# Minibinder design review: HsaB

The target is HsaB, the reductase subunit of a bacterial flavin-dependent monooxygenase.

Target sequence: MTTMTIDPREFRDALSHFPSGITIISGIEGDEPVGFTCQSFYSVSVDPPLVSFSVMKTSSSYPRIRPSGRFCVNVLTHSQQALSNQFARSGSDKWAGVRWHPSQLGNPVITGTVMWLDCVAWAEHDVGDHLIVVGQVTEMSNPDWHKGDPLLFFRGAYHKLQH

Starting binder sequence: QPVEFTPEQQAAFEELERLADENPEALRAFQKKEGSEEDLGWLVRMGVISPEEALAQFRRFLAEQ

In silico complex, binder last:
């Protein structure tokens, strides 16, 4: 029986050729907004309406969101590249200068995004060095919100659509 | 547009990658200590932390093990 060993750098490089958007996963801890940058967002189901994201087990933010059982997915526009970097940092000042309002569930909804999905936790899966978190969508941005081009990630860099 | 490193930044990034590949458990421990939201290579490529600073931080961590 032959086994293959996949080199981690080669694997990341290969994965980087699958383009994605960029999201901020947001939640609340007591009265404090919490959030982190997440590239690994995906749709799961239409009925019920489910989405998922993957988060590193090293995350300092997800353990603060997790107890609430709810979160919001905020899909960034191309002009929000700095915001993506801000929420990717470890540390206490992620929300400096960020405009947001609470969703019906109380999660932060970041202003000016392409689209947002507010969720209750549905399932969680322990998968290697990540957790896969599934949420059931209970509120979402309306069509008037869906403006602007998304922030894209491809081959290790931010991109925007060309018109 | 892709972010491009200077030659010095590129060299620092390549050295960081080499050390990380040689020390996978130490990389995992470092990222846990830092509370990392994303993998270290991602943070460097996106400009969240410079290649030089990331390399210096990881080298310090390795020296302390």
């Amino acid at each position: 029986m032959t086994t293959m060993t996949i080199d981690p750098r080669e694997f990341r490089d290969a994965l980087s050729h699958f383009p994605s958007g960029i999201t901020i996963i947001s939640g609340i801890e007591g009265d404090e907004p919490v959030g982190f940058t997440c590239q690994s967002f995906y749709s799961v189901s239409v009925d019920p309406p489910l989405v998922s994201f993957s988060v590193m087990k090293t995350s300092s933010s997800y353990p603060r969101i997790r107890p609430s059982g709810r979160f919001c997915v905020n899909v960034l526009t191309h002009s929000q590249q700095a915001l993506s970097n801000q929420f990717a940092r470890s540390g206490s000042d992620k929300w400096a200068g960020v405009r947001w309002h609470p969703s019906q569930l109380g999660n932060p909804v970041i202003t000016g995004t392409v689209m947002w999905l507010d969720c209750v936790a549905w399932a969680e899966h322990d998968v290697g060095d990540h957790l896969i978190v599934v949420g059931q969508v209970t509120e979402m941005s309306n069509p008037d919100w869906h403006k602007g081009d998304p922030l894209l990630f491809f081959r290790g860099a931010y991109h925007k659509l060309q018109h | 547009q892709p972010v491009e490193f200077t030659p010095e930044q590129q060299a620092a990034f390549e050295e960081l990658e080499r050390l990380a590949d040689e020390n996978p458990e130490a990389l995992r421990a470092f990222q846990k200590k830092e509370g990392s939201e994303e993998d270290l290579g991602w943070l460097v490529r996106m400009g969240v932390i410079s290649p030089e600073e990331a390399l210096a931080q990881f080298r310090r961590f390795l020296a302390e093990q």

All structures and binding effects here are computed rather than measured, and may be mistaken.

## 1. Q31->L

Binder Q31, in helix 2, rests against target T58. Replacing it with leucine is predicted to diminish binding, so the starting design remains the parent sequence. The variant has no reliable bound structure, leaving it unclear why the polar amide is preferred.

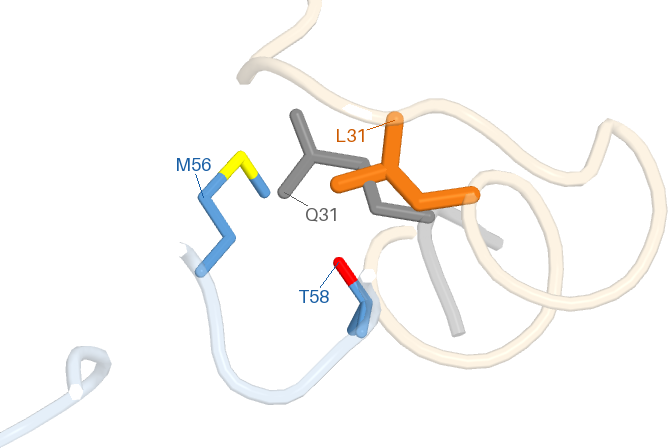
Q31->L beside target M56 and T58, with the old side chain gray, the new one orange and target residues blue. Dashes in these pictures mark polar contacts in a single prediction; a bond that most other predictions lack is treated as absent in the text.

## 2. G35->L + R45->K

Binder loop residue G35 hydrogen-bonds through its backbone to target S60 and S90, while R45 in helix 3 grazes target G156. This variant is expected to be a weaker binder and is dropped. Its placement is uncertain. The loop may need glycine's flexibility, but neither substitution is tested alone.

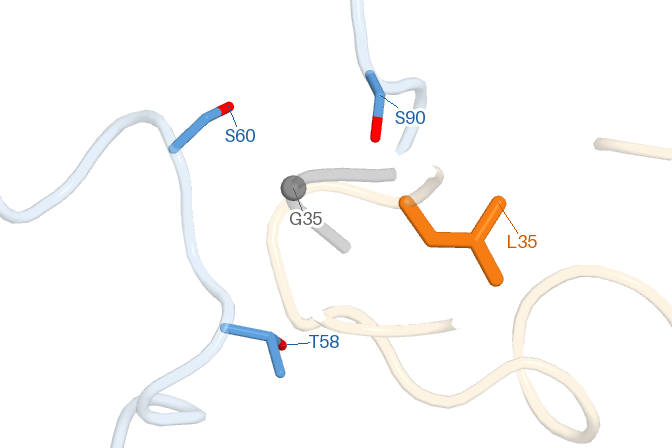
G35->L overlaid on the parent's pose, near target T58, S60 and S90.

## 3. E17->I + E34->Q

In binder helix 1, E17 lies against target R9; in helix 2, the E34 backbone hydrogen-bonds to target S90. The pair is predicted to diminish binding and is not kept. No dependable complex emerges, though removing two negative charges could reduce attraction to the target's arginines.

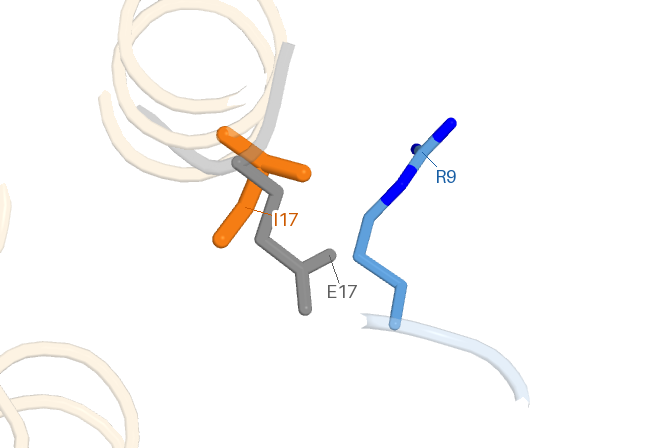
E17->I beside target R9.

## 4. E38->V

Binder E38, in the loop before helix 3, only brushes target T37, C38, Q39 and M56. Valine here is predicted to boost binding greatly, and the variant becomes the parent sequence.

V38 packs against target T37. A compact nonpolar side chain probably suits this spot better than a carboxylate, which is costly to shield from water without a partner. Contacts also shift elsewhere: binder E17 and D21 gain salt bridges to target R12, and D21 meets target P8 while losing its bridge to R9. Binder Q31 leaves target T58, and binder K32 loses its hydrogen bond to the target K57 backbone.

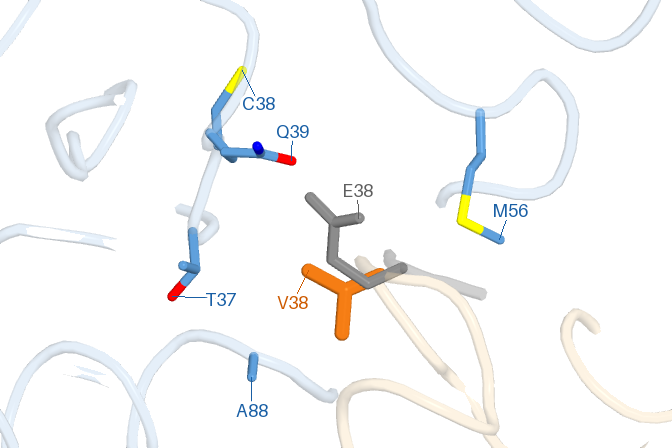
E38->V among target T37, C38, Q39, M56 and A88.

## 5. M46->W + V48->Q

Binder M46, in helix 3, sits against target F153 and Y158 and makes a backbone hydrogen bond to N85. In the following loop, V48 contacts target N85 and R89. The variant is expected to be a much weaker binder, so the parent stands. It cannot be placed reliably. Tryptophan may crowd the aromatic patch, or glutamine may spoil nonpolar packing.

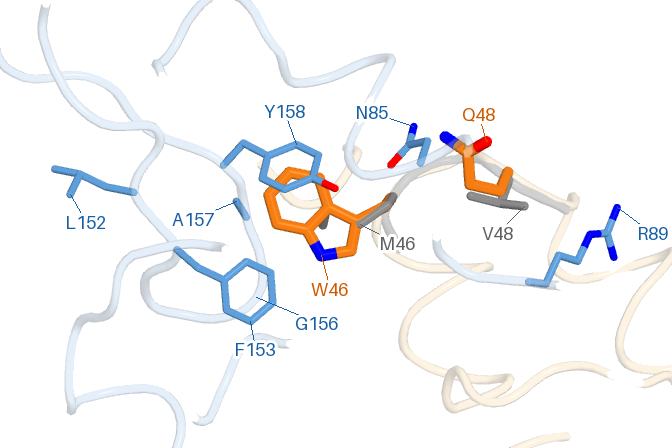
M46->W + V48->Q overlaid on the parent's pose, near target N85, R89, F153 and Y158.

## 6. R28->H

Binder R28, in helix 2, has only marginal contact with target T58. Histidine is predicted to leave binding about the same and is not adopted. H28 just reaches target T58 and D129, suggesting that one peripheral side chain has simply replaced another.

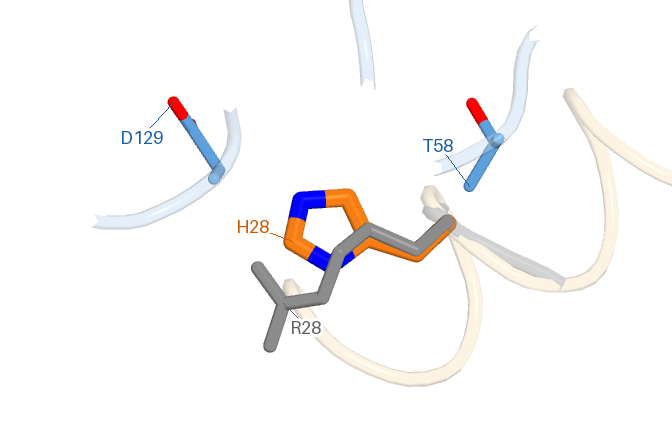
R28->H near target T58 and D129.

## 7. Q31->K + I49->M

In the current parent, Q31 leans on target M56, and loop residue I49 skims target R89. Together the substitutions are predicted to diminish binding, and both are discarded.

K31 contacts target M56 and T58, while M49 stays at the fringe of target R89. Among other shifts, binder D21 trades target R12 for R9, and binder E37 loses a hydrogen bond to target S90. With gains as well as losses, the contacts offer no clear explanation.

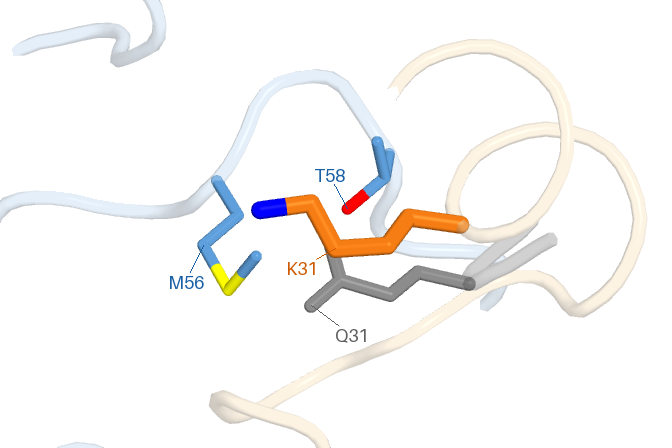
Q31->K beside target M56 and T58.

## 8. G35->N + M46->L

Binder G35 shares a backbone hydrogen bond with target S90, and binder M46 engages target N85, F153 and Y158. A much weaker binder is expected, and the parent is retained.

N35 keeps the backbone bond and adds packing against target S60 and S90. L46 still meets both aromatic rings but loses the hydrogen bond to target N85. Branched leucine may seat the helix less well, or asparagine may strain the loop; their effects cannot be separated.

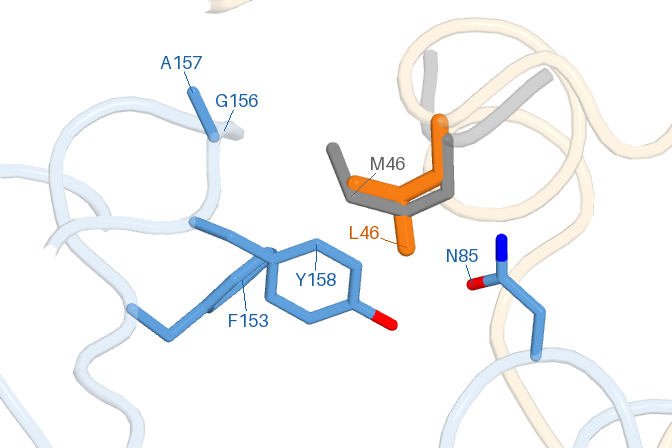
M46->L among target N85, F153, G156, A157 and Y158.

## 9. Q1->M + E37->Q

The binder's terminal Q1 lightly touches target Q81 and Y158. Its loop residue E37 is heavily engaged: it packs against target F36 and A88, hydrogen-bonds to S59, S60, S61 and S90, and forms a salt bridge with K94. This combination is predicted to diminish binding sharply and is set aside.

No trustworthy pose results. Glutamine has glutamate's size but lacks its charge, so disruption of the serine and lysine network is the likelier cause.

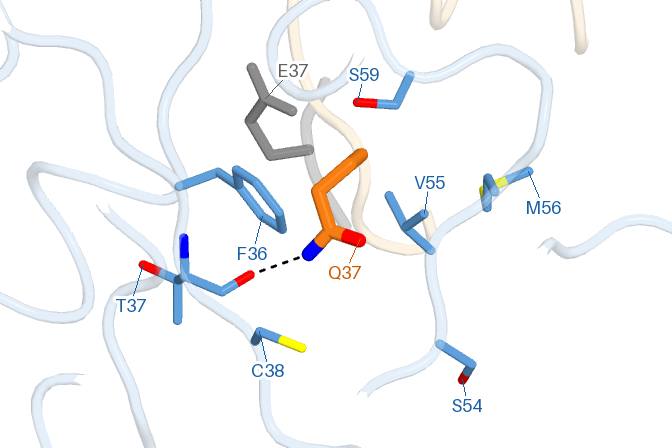
E37->Q with target F36, T37, M56 and S59.

## 10. R28->P

Binder R28 sits at the edge of target T58. With proline there, predicted binding is essentially unchanged, and the parent stays. P28 makes similarly faint contact, while the helix 1 salt bridges shift from target R12 toward R9. Since proline often disturbs helices, this position seems tolerant.

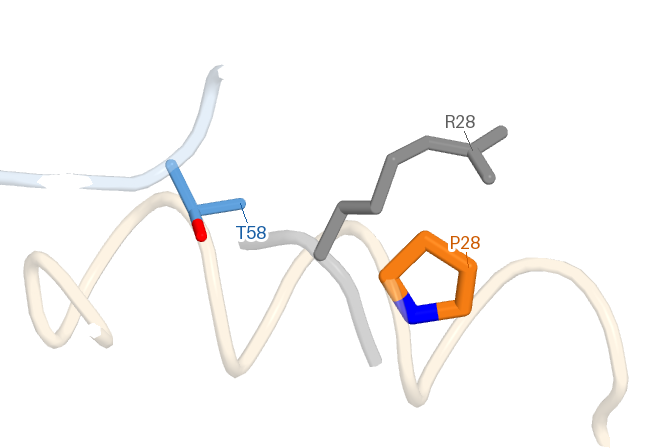
R28->P beside target T58.

## 11. G35->H + E37->H

Binder G35 bonds to the backbone of target S90, and binder E37 links the target's serines and K94. The double histidine variant is expected to be a far weaker binder and goes no further. Its binding mode is unresolved. Bulky, mostly neutral rings probably mimic neither a flexible glycine nor a carboxylate.

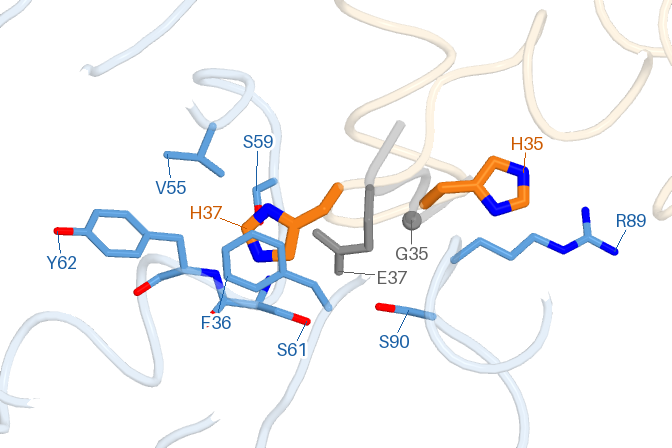
G35->H + E37->H overlaid on the parent's pose, near target F36, S59, S61 and S90.

## 12. E17->G + V48->D

Binder E17 pairs with target R12, and binder V48 rests on target N85 and R89. These substitutions are predicted to diminish binding severely and are not carried forward. Without a credible pose, the reasons are tentative: glycine removes a salt bridge and may loosen helix 1, while aspartate may pack poorly despite the nearby arginine.

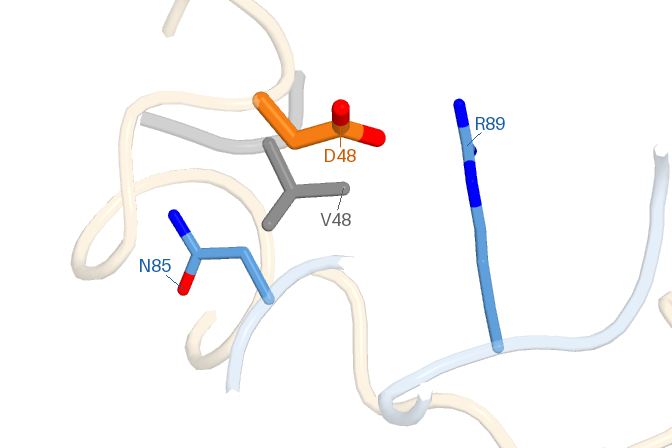
V48->D overlaid on the parent's pose, beside target N85 and R89.

## 13. D21->K + D39->L

Binder D21 touches target P8 and forms a salt bridge with R12, whereas binder loop residue D39 scarcely reaches target M56. The result is expected to be a much weaker binder, leaving the parent in place. The complex is poorly defined, but lysine at position 21 would plausibly repel target R9 and R12.

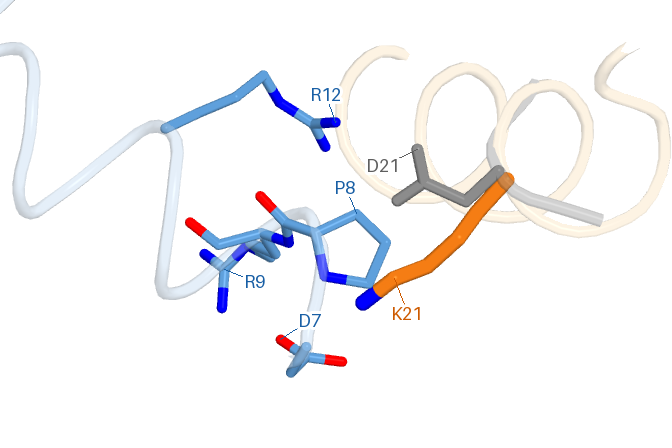
D21->K overlaid on the parent's pose, near target D7, P8, R9 and R12.

## 14. E37->I

This substitution changes only binder E37, the partner of target S59, S60, S61, S90 and K94. Isoleucine is predicted to diminish binding greatly and is rejected. No convincing pose is found. A hydrocarbon side chain offers neither hydrogen bonds nor charge, which likely explains the loss and supports a role for E37 in variants 9 and 11.

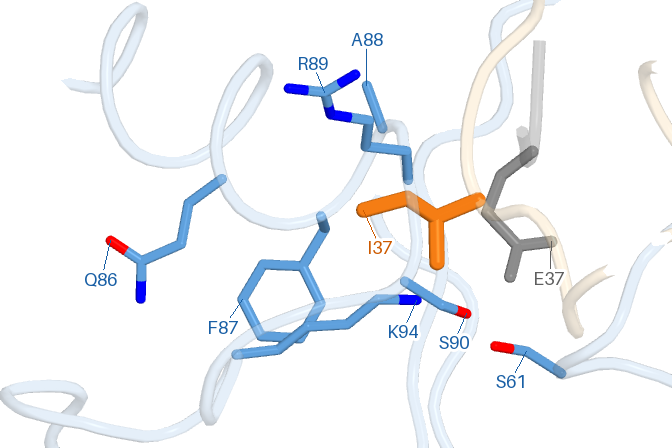
E37->I overlaid on the parent's pose, near target S61, A88, S90 and K94.

## 15. R28->M + S36->A

Binder R28 grazes target T58, and binder loop residue S36 lies loosely against target M56, T58, S59, A88 and R89. This variant is expected to be a stronger binder, and both substitutions join V38 in the parent sequence.

M28 packs against target T58, A36 remains in light contact, and the binder E34 backbone gains a hydrogen bond to target R89. Methionine may supply packing that histidine and proline do not, although alanine could also help by settling the loop.

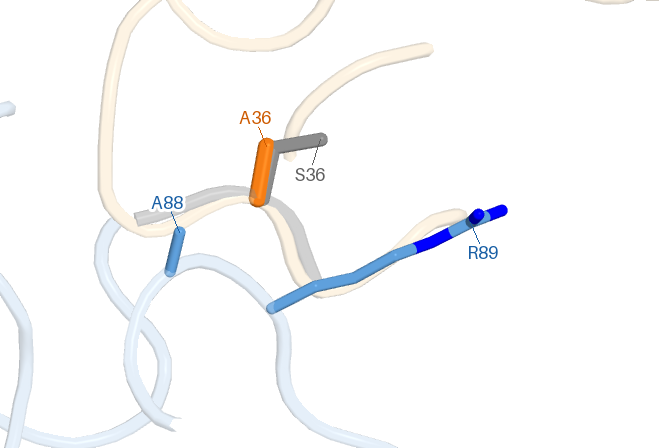
S36->A near target A88 and R89.

## 16. L43->E + R45->D

In binder helix 3, L43 contacts target A88 and R45 now lies against target G156. Making both acidic is predicted to diminish binding markedly, so neither is kept. The variant lacks a dependable pose. Charge against the methyl group of target A88 is probably unfavorable, and aspartate may be too short to replace arginine.

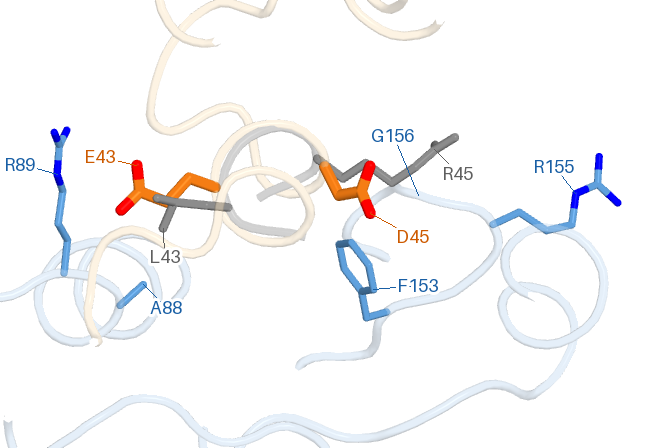
L43->E + R45->D overlaid on the parent's pose, near target A88, R89, F153 and G156.

## 17. W42->M

Binder W42, in helix 3, presses against target Q39 and F153. Methionine is predicted to boost binding and enters the parent sequence.

M42 keeps both contacts, and binder M46, one turn along, gains packing against target N85 and A88. The slimmer, flexible side chain may let the helix settle more closely while preserving nonpolar contact.

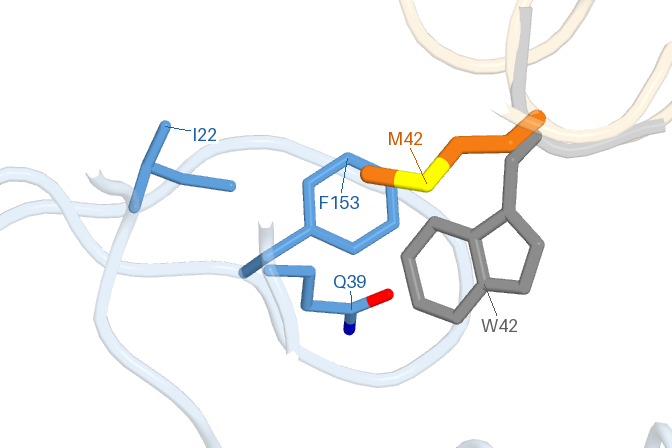
W42->M among target I22, Q39 and F153.

## 18. Q1->V

Binder Q1 makes only glancing contact with target Q81. The valine variant is expected to bind about equally well and is not taken up. V1 brushes target Q81 and Y158, probably too lightly to matter.

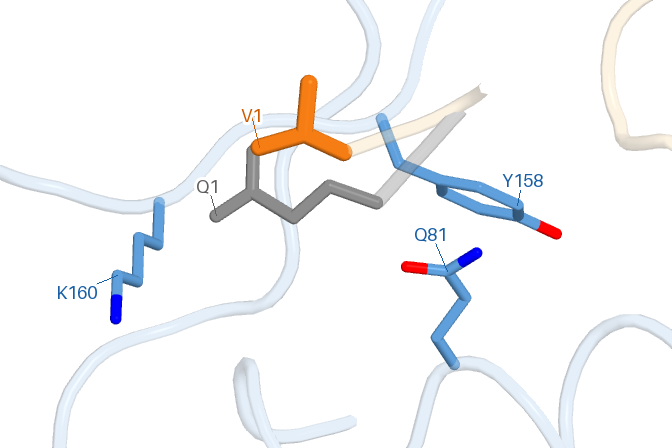
Q1->V near target Q81, Y158 and K160.

## 19. G35->L + E37->N

Binder G35 still bonds to target S90, and binder E37 still holds the target's serine cluster and K94. Changing both is predicted to diminish binding drastically, and the parent is kept. The bound arrangement is uncertain. Asparagine is shorter than glutamate and uncharged, so it probably cannot sustain the network, and leucine may restrict the loop.

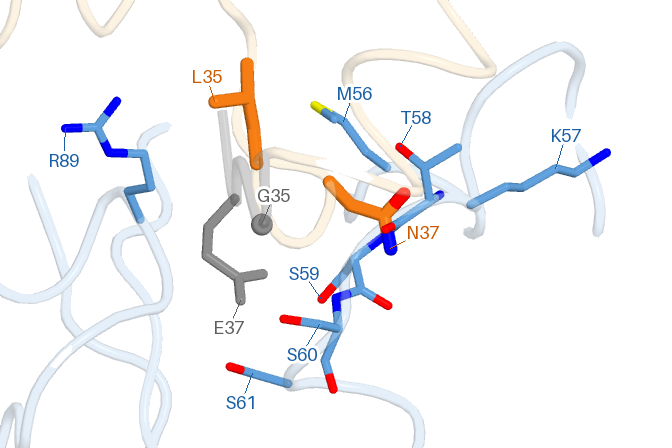
G35->L + E37->N overlaid on the parent's pose, near target S59, S60, S61 and R89.

## The best design and what the predictions favor

The best design is variant 17, carrying R28->M + S36->A + E38->V + W42->M. It is expected to be a much stronger binder than the start, and its interface is modelled with confidence.

Final binder sequence: QPVEFTPEQQAAFEELERLADENPEALMAFQKKEGAEVDLGMLVRMGVISPEEALAQFRRFLAEQ

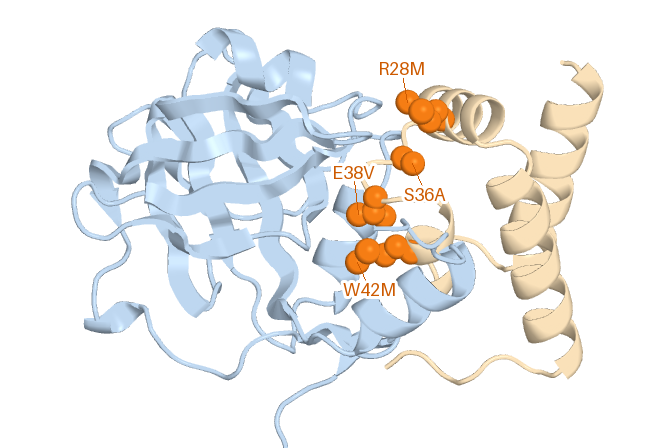
The whole final complex, with the target pale blue, the binder pale orange and side chains that differ from the start as orange spheres.

The predictions favor glutamate at binder position 37, where it meets target S59, S60, S61, S90 and K94. Every variant replacing it fares far worse. Beside this polar anchor, they favor compact, nonpolar valine at 38, the largest single gain. Glycine at 35 also appears worth keeping, although it is only ever changed alongside other residues.

Around binder helix 3, the preference is for nonpolar side chains of moderate size: methionines at 42 and 46 against target F153 and its neighbors, L43 against target A88, and V48 against target N85. In helix 1, acidic E17 and D21 complement target R9 and R12. Binder M28 and A36 help as a pair, while position 1 seems to matter little.

The predictions argue against removing the charge at binder position 37, restoring glutamate at 38 or tryptophan at 42, and placing leucine at 31. Paired substitutions also suggest avoiding acids at 43, 45 and 48, lysine at 21, and tryptophan or leucine at 46.